# Designing a nanobody against a helix-turn-helix protein

An arginine on one helix marks this site on a helix-turn-helix protein from Acidaminococcaceae. Other basic side chains and a small hydrophobic patch lie nearby.

Target sequence: MDILEKECRRIGLNIMFRRKELQMTQETLASLSGVSRSRISDIERGREVFKISSLMLIAEALQIDYRELLK

Starting nanobody: QVQLQESGGGLVQAGGSLRLSCAVSGSFDIIVDMDWYRQAPGKQRELVASLSDDGNTDYADSVKGRFTITRDNAKNTVYLQMNSLKPEDTAVYYCHAYIYNAGSSDPTADYWGQGTQVTVSS

The two are predicted to dock like this:
Amino acid sequence: MDILEKECRRIGLNIMFRRKELQMTQETLASLSGVSRSRISDIERGREVFKISSLMLIAEALQIDYRELLK
Amino acid sequence: QVQLQESGGGLVQAGGSLRLSCAVSGSFDIIVDMDWYRQAPGKQRELVASLSDDGNTDYADSVKGRFTITRDNAKNTVYLQMNSLKPEDTAVYYCHAYIYNAGSSDPTADYWGQGTQVTVSS
């Protein structure tokens, strides 16, 4: 598994865990972020190399600095 | 270790129904999602149905309205109800799980079942 795939999986897990911490569904995150629900699912599973702009929209919806999702 | 065991495949006439099951066993923290894939002879493996842990589903266009993915969280088991089966649904069906385990050196991993044959005769 290459470094890009590993990093996308790690960041995707951070997104998923933060969303669950807020008791938010994928559907609600999609509505608040403007990112489609199916793309949210792919991002959380590390199956998509996402744009930084998508990450920033998701972070805003999750009420967290996007840099915290990178840790 | 994590193991996926499919069951429920077989031979069925066109227009019939089958229900596939996939049980997840072993040591894990979270099943992030579970999917069904299929591979027909001479074709690439394709996603059939996907189920996230918060209940959202996605289906291939070729099976929408005919197939339904469900999950029994208490049993760590996913099901694929296949109705109105067609000969083109003939394939080996594979269960897949994306699993998180905090105690692992690589905390996320994909696990696959061995596959179950579904054959739809005209």

All structures and binding outcomes here are predicted, not measured. Numbering runs sequentially along each chain and follows no antibody scheme. Every replacement is in the binder, and each step is compared with the reference, the best design so far.

## D35T/S50V/D58S

Problem: What does D35T/S50V/D58S do to the interaction?

Solution: It is predicted to loosen it greatly. In the reference, D35 in CDR1 pairs with target R45 and R47. In CDR2, S50 hydrogen-bonds to target R45 and D58 pairs with target R37. The variant has no reliable pose, plausibly because two acids and a hydroxyl are lost opposite these arginines.

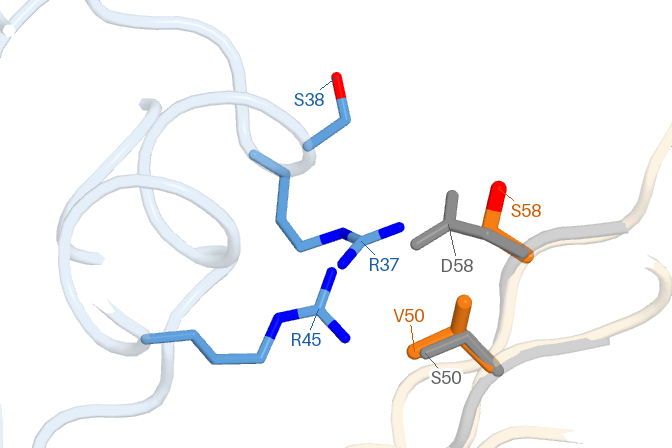
D58S and S50V overlaid on the reference pose near target R37 and R45, with old side chains gray, new ones orange and target residues blue. In every panel, a dashed line is a polar contact in that particular model; some don't hold up in repeat predictions, and the text doesn't count them.

## D35Y/Y98F/D110E

Problem: Is D35Y/Y98F/D110E predicted to be the better binder?

Solution: No, it is predicted to be far worse. D35 loses its charge. In CDR3, Y98 loses the hydroxyl from a ring lying against target R9 and R45, while D110, paired with R9, grows longer. The pose becomes uncertain, and no single replacement can be blamed.

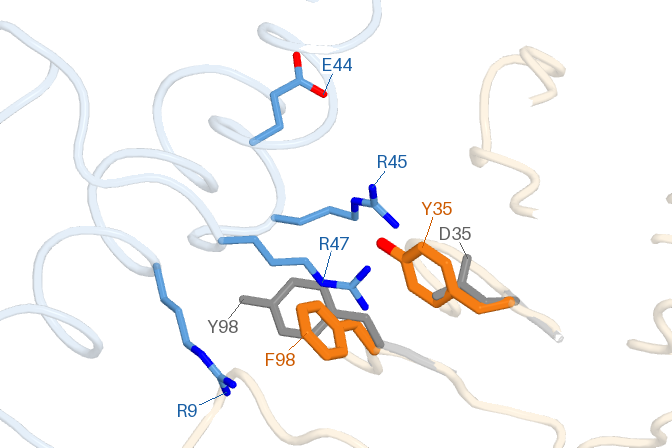
Y98F and D35Y overlaid on the reference pose near target R9, R45 and R47.

## S50F/H96Q/T108Q

Problem: Does S50F/H96Q/T108Q leave affinity intact?

Solution: No, predicted affinity drops sharply. Phenylalanine cannot supply the S50 hydrogen bond to target R45. In CDR3, H96 only grazes target R47 in the reference, and T108 rests on target L13. Crowding at 50 or 108 is possible, but there is no dependable pose to confirm it.

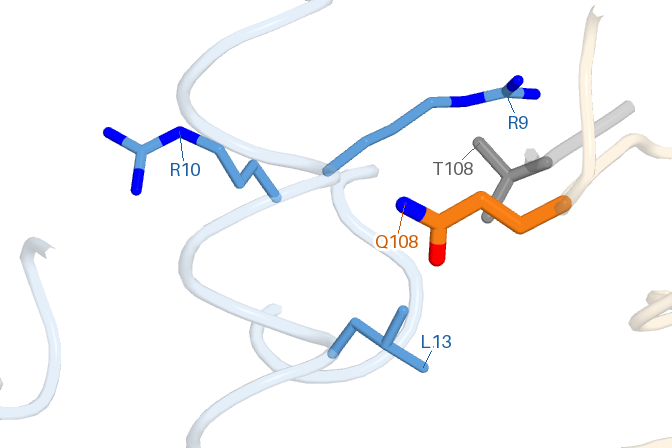
T108Q beside target R9, R10 and L13.

## I30W/D33Q/T108W

Problem: How does I30W/D33Q/T108W affect the interaction?

Solution: The modelled interaction is much looser. Bulky tryptophans replace I30 in CDR1 and T108, which contact target F17 and L13. Neutral glutamine also cannot keep the D33 salt bridge to target R45. Either bulk or lost charge could explain why no clear pose emerges.

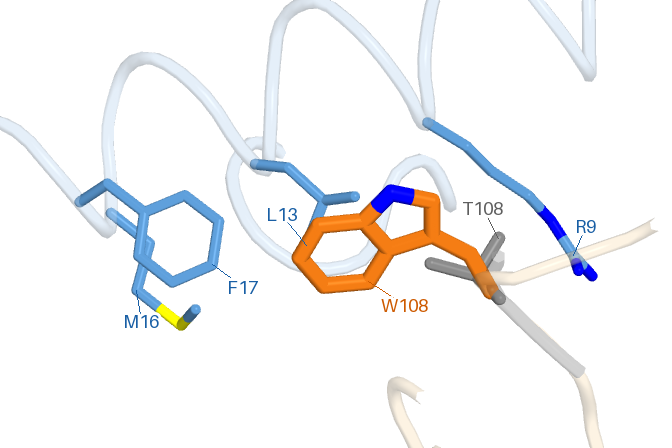
T108W overlaid on the reference pose near target R9, L13 and F17.

## S50R/Y100T/D110S

Problem: Is S50R/Y100T/D110S expected to bind better?

Solution: No, it is expected to bind far worse, and its placement is uncertain. The replacements put a positive charge near target R45, remove the CDR3 ring covering target L13 and F17, and take away the acid paired with target R9.

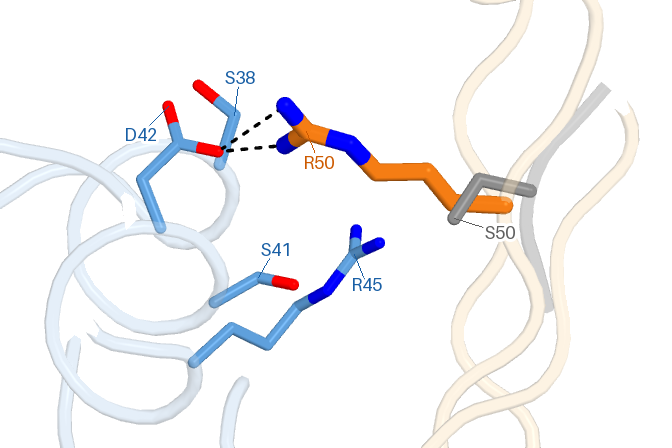
S50R beside target S41, D42 and R45.

## S50Y/Y100I/D106N

Problem: Does affinity survive S50Y/Y100I/D106N?

Solution: No, computed affinity falls steeply, with no settled pose. D106 in CDR3 only brushes target M1, so the other replacements are likelier causes. Tyrosine is much larger than S50, and isoleucine, though hydrophobic, lacks the flat face Y100 offers target L13 and F17.

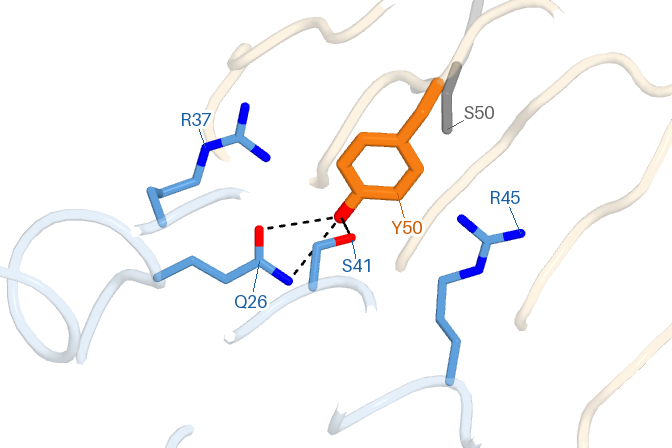
S50Y beside target R37, S41 and R45.

## D33E/M34T/D54E

Problem: What does D33E/M34T/D54E do to the interaction?

Solution: It is predicted to tighten it greatly, and this variant becomes the reference. D33 pairs with target R45 alone, whereas E33 reaches both R45 and R47. In CDR2, E54 gives up a hydrogen bond to the backbone of target Q26 but still packs against that residue, and it bridges to target K20 as well as R19. Position 34 makes no lasting contact before or after.

Nearby, binder S50 switches its hydrogen bond from target R45 to R47, and S52 settles against R45 while D35 loses its bridge to it. Binder N56 trades packing on target R37 for a hydrogen bond. Glutamate's extra methylene probably lets each acid span two basic residues, although no replacement is tested alone.

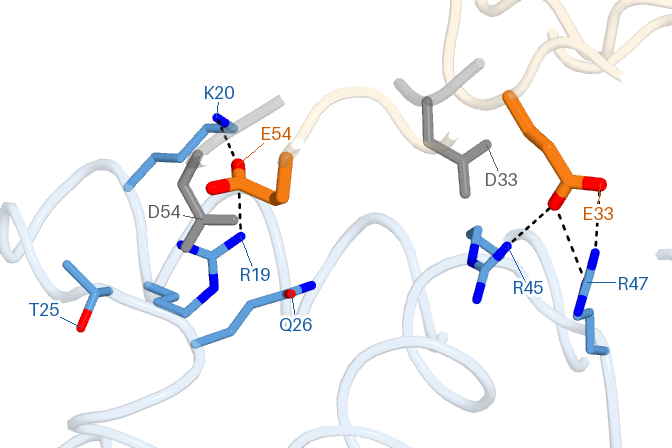
D54E and D33E beside target R19, K20, Q26, R45 and R47.

## I30L/D53S/N101D

Problem: Is I30L/D53S/N101D predicted to be the better binder?

Solution: Yes, it is predicted to be better and is carried forward as the reference. L30 only skims target M16 and F17, where I30 packs against F17. S53 in CDR2 gives up a salt bridge to target K20 and merely grazes M16. Position 101 in CDR3 has no stable contact either way, and binder N56 loses its hydrogen bond to target R37. These contacts do not explain the gain.

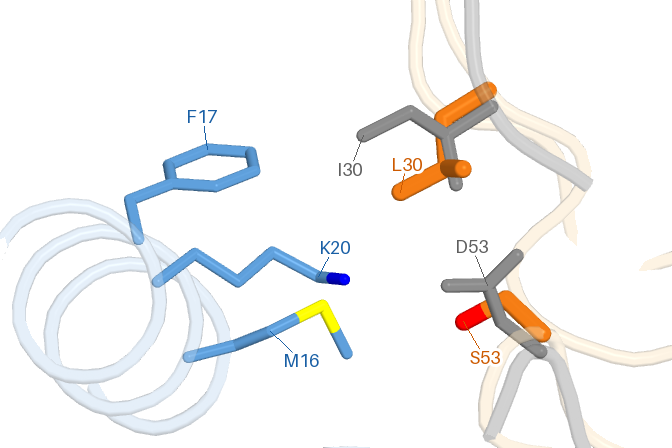
I30L and D53S beside target M16, F17 and K20.

## S50L/Y100I/T108Y

Problem: Does S50L/Y100I/T108Y leave affinity intact?

Solution: No, predicted affinity drops heavily and the pose is unresolved. Leucine cannot keep the S50 hydrogen bond to target R47, and position 100 again loses its ring. In this reference T108 hydrogen-bonds to target K6 and lies against R9, a fit that tyrosine may be too large to keep.

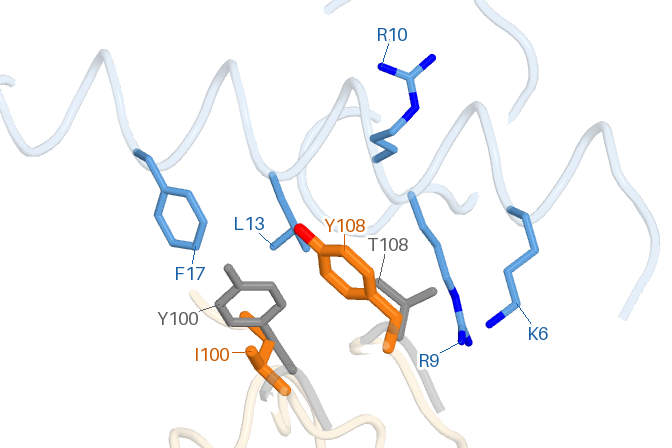
T108Y and Y100I overlaid on the reference pose near target K6, R9, L13 and F17.

## E54L/N56D/Y98F

Problem: How does E54L/N56D/Y98F change the interaction?

Solution: It is predicted to loosen it severely, leaving no trustworthy pose. Leucine cannot form the E54 salt bridges to target R19 and K20. N56 in CDR2 now hydrogen-bonds to target Q26 and S41, and aspartate lacks its donor group. Y98F appears in a second poor variant, hinting that the hydroxyl matters.

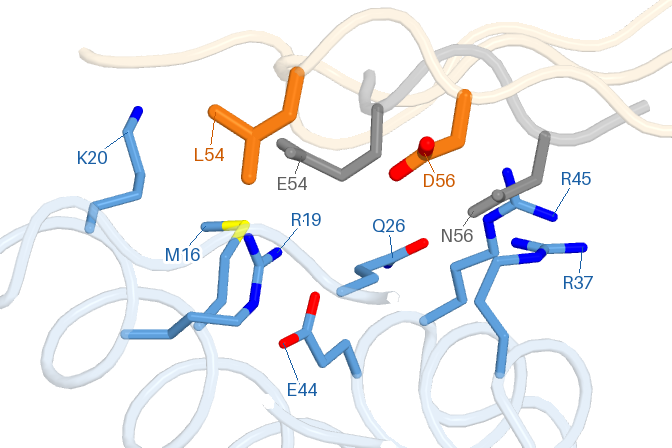
N56D and E54L beside target R19, K20, Q26 and R37.

## L30I/E33T/G103S

Problem: Is L30I/E33T/G103S expected to bind better?

Solution: No, it is expected to bind worse. I30 restores packing on target F17, and position 103 in CDR3 still has no regular contact. T33 touches target R45 but loses the salt bridges to R45 and R47. Binder D35 picks up a bridge to R47, while T108 slips off target R9. The lost charge at 33 is the likeliest cause, consistent with the earlier D33Q variant.

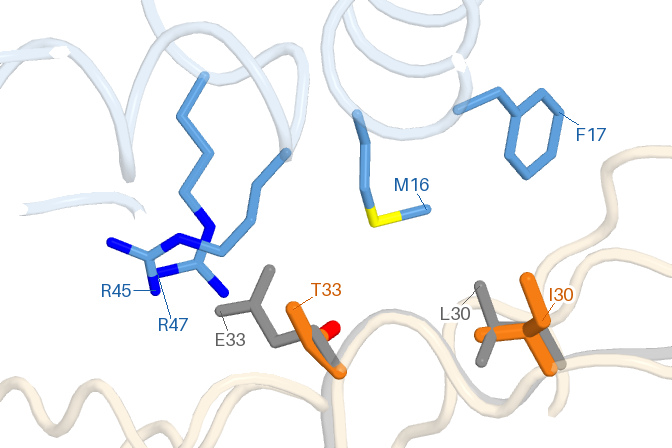
E33T and L30I beside target F17, R45 and R47.

## S52Y/D58E/T108S

Problem: Does S52Y/D58E/T108S preserve affinity?

Solution: No, modelled affinity drops. Y52 keeps contact with target R45 and adds packing and a hydrogen bond with target E44. E58 retains the bridges that D58 now makes to target R45 and R47, but approaches the like charge of target D42. S108 loses the hydrogen bonds to target K6 and only skims M1 and R9.

Elsewhere, binder V32 gains contact with target L13 and S50 bonds to R45, but E33 and Y98 stop packing on R45. The repulsion and lost contacts seem to outweigh the additions.

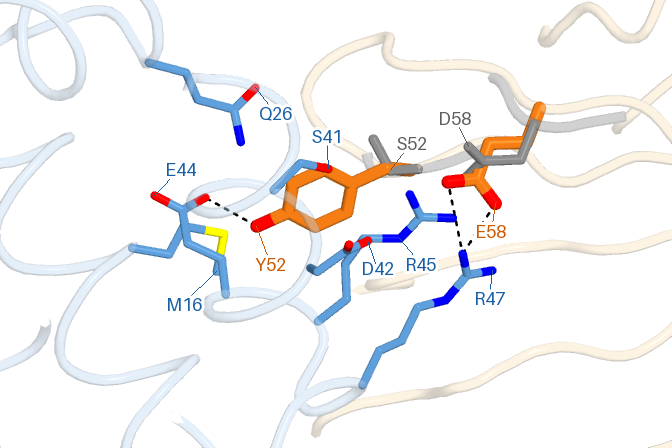
S52Y and D58E beside target D42, E44, R45 and R47.

## L30D/S52H/E54D

Problem: What does L30D/S52H/E54D do to the interaction?

Solution: The computed interaction is far looser, with no definite pose. D30 brings charge toward hydrophobic target M16 and F17, H52 adds bulk beside target R45, and D54 shortens the acid spanning target R19 and K20. The starting design holds a pose with D54, so that replacement may not be the whole cause.

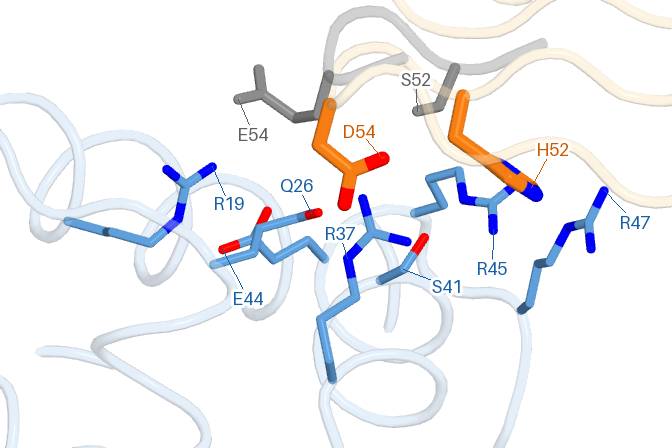
E54D and S52H overlaid on the reference pose near target R19, Q26 and R45.

## D35E/Y98R/Y100S

Problem: Is D35E/Y98R/Y100S predicted to be the better binder?

Solution: No, it is predicted to be far worse and cannot be placed reliably. D35 makes only slight contact with target R47 in this reference, so the tyrosines are the likelier losses. Arginine at 98 would face the like charges of target R9 and R45, and serine at 100 is too small to cover target L13 and F17.

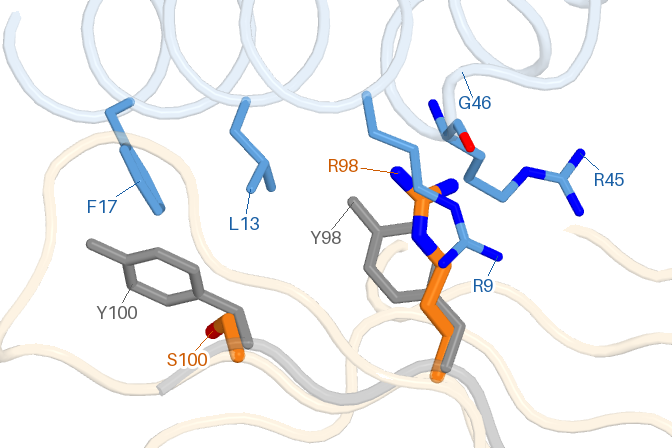
Y98R and Y100S overlaid on the reference pose near target R9, L13, F17 and R45.

## E54D/Y98K/Y100R

Problem: Does E54D/Y98K/Y100R leave affinity intact?

Solution: No, predicted affinity falls sharply and the pose is in doubt. Besides shortening the acid facing target R19 and K20, this step replaces both packing tyrosines with positive side chains. These probably suit neither the target's arginines nor its hydrophobic patch.

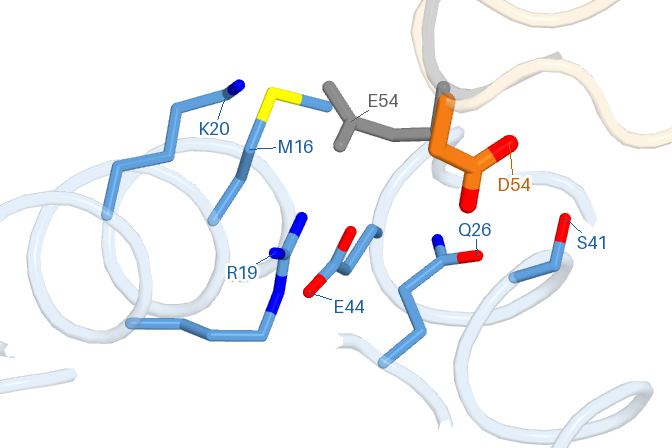
E54D overlaid on the reference pose near target R19, K20 and Q26.

## S52E/E54D/D58E

Problem: How does S52E/E54D/D58E affect the interaction?

Solution: It is predicted to loosen it greatly, and no convincing pose forms. S52 lies against target R45, but a glutamate there could also meet target E44, as Y52 does. E58 may again approach target D42, while D54 has less reach toward R19 and K20. Added negative charge apparently needs careful placement, even on a basic surface.

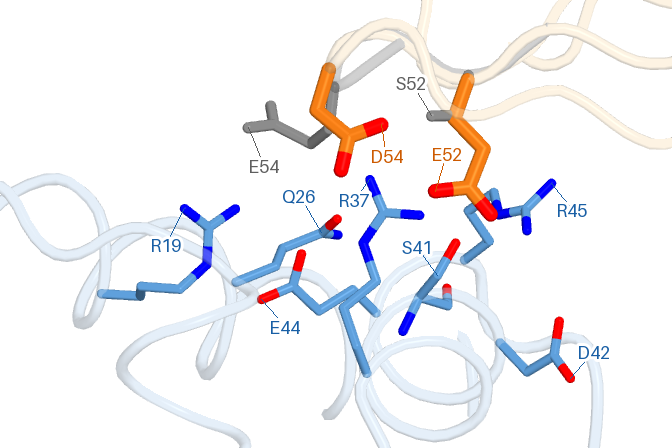
E54D and S52E overlaid on the reference pose near target R19, D42, E44 and R45.

## What this target wants from a binder

The best design carries I30L/D33E/M34T/D53S/D54E/N101D. It has a confidently modelled interface and is predicted to bind far better than the start.

Final nanobody: QVQLQESGGGLVQAGGSLRLSCAVSGSFDLIVETDWYRQAPGKQRELVASLSSEGNTDYADSVKGRFTITRDNAKNTVYLQMNSLKPEDTAVYYCHAYIYDAGSSDPTADYWGQGTQVTVSS

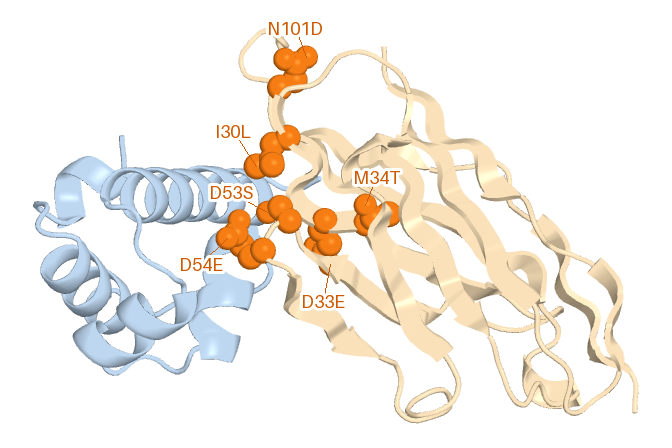
The whole final complex, with the target pale blue, the binder pale orange and side chains that differ from the start as orange spheres.

The predictions favor acids matched in length to their basic partners. Binder E33 and D58 engage target R45 and R47, E54 spans target R19 and K20, and D106 and D110 pair with target K6 and R9.

They also favor tyrosine at binder 98, against target R9 and R45, and at 100, over target L13 and F17. Compact polar residues complete the interface: binder S50 at target R47, S52 at R45, N56 at Q26 and S41, and T108 at K6 and R9.

Because replacements come in groups, these preferences are inferences. The predictions argue against larger side chains at binder 50, 52 or 108, neutralizing 33 or 54, losing either tyrosine, adding positive charge opposite the arginines, and extending acids toward target D42 or E44.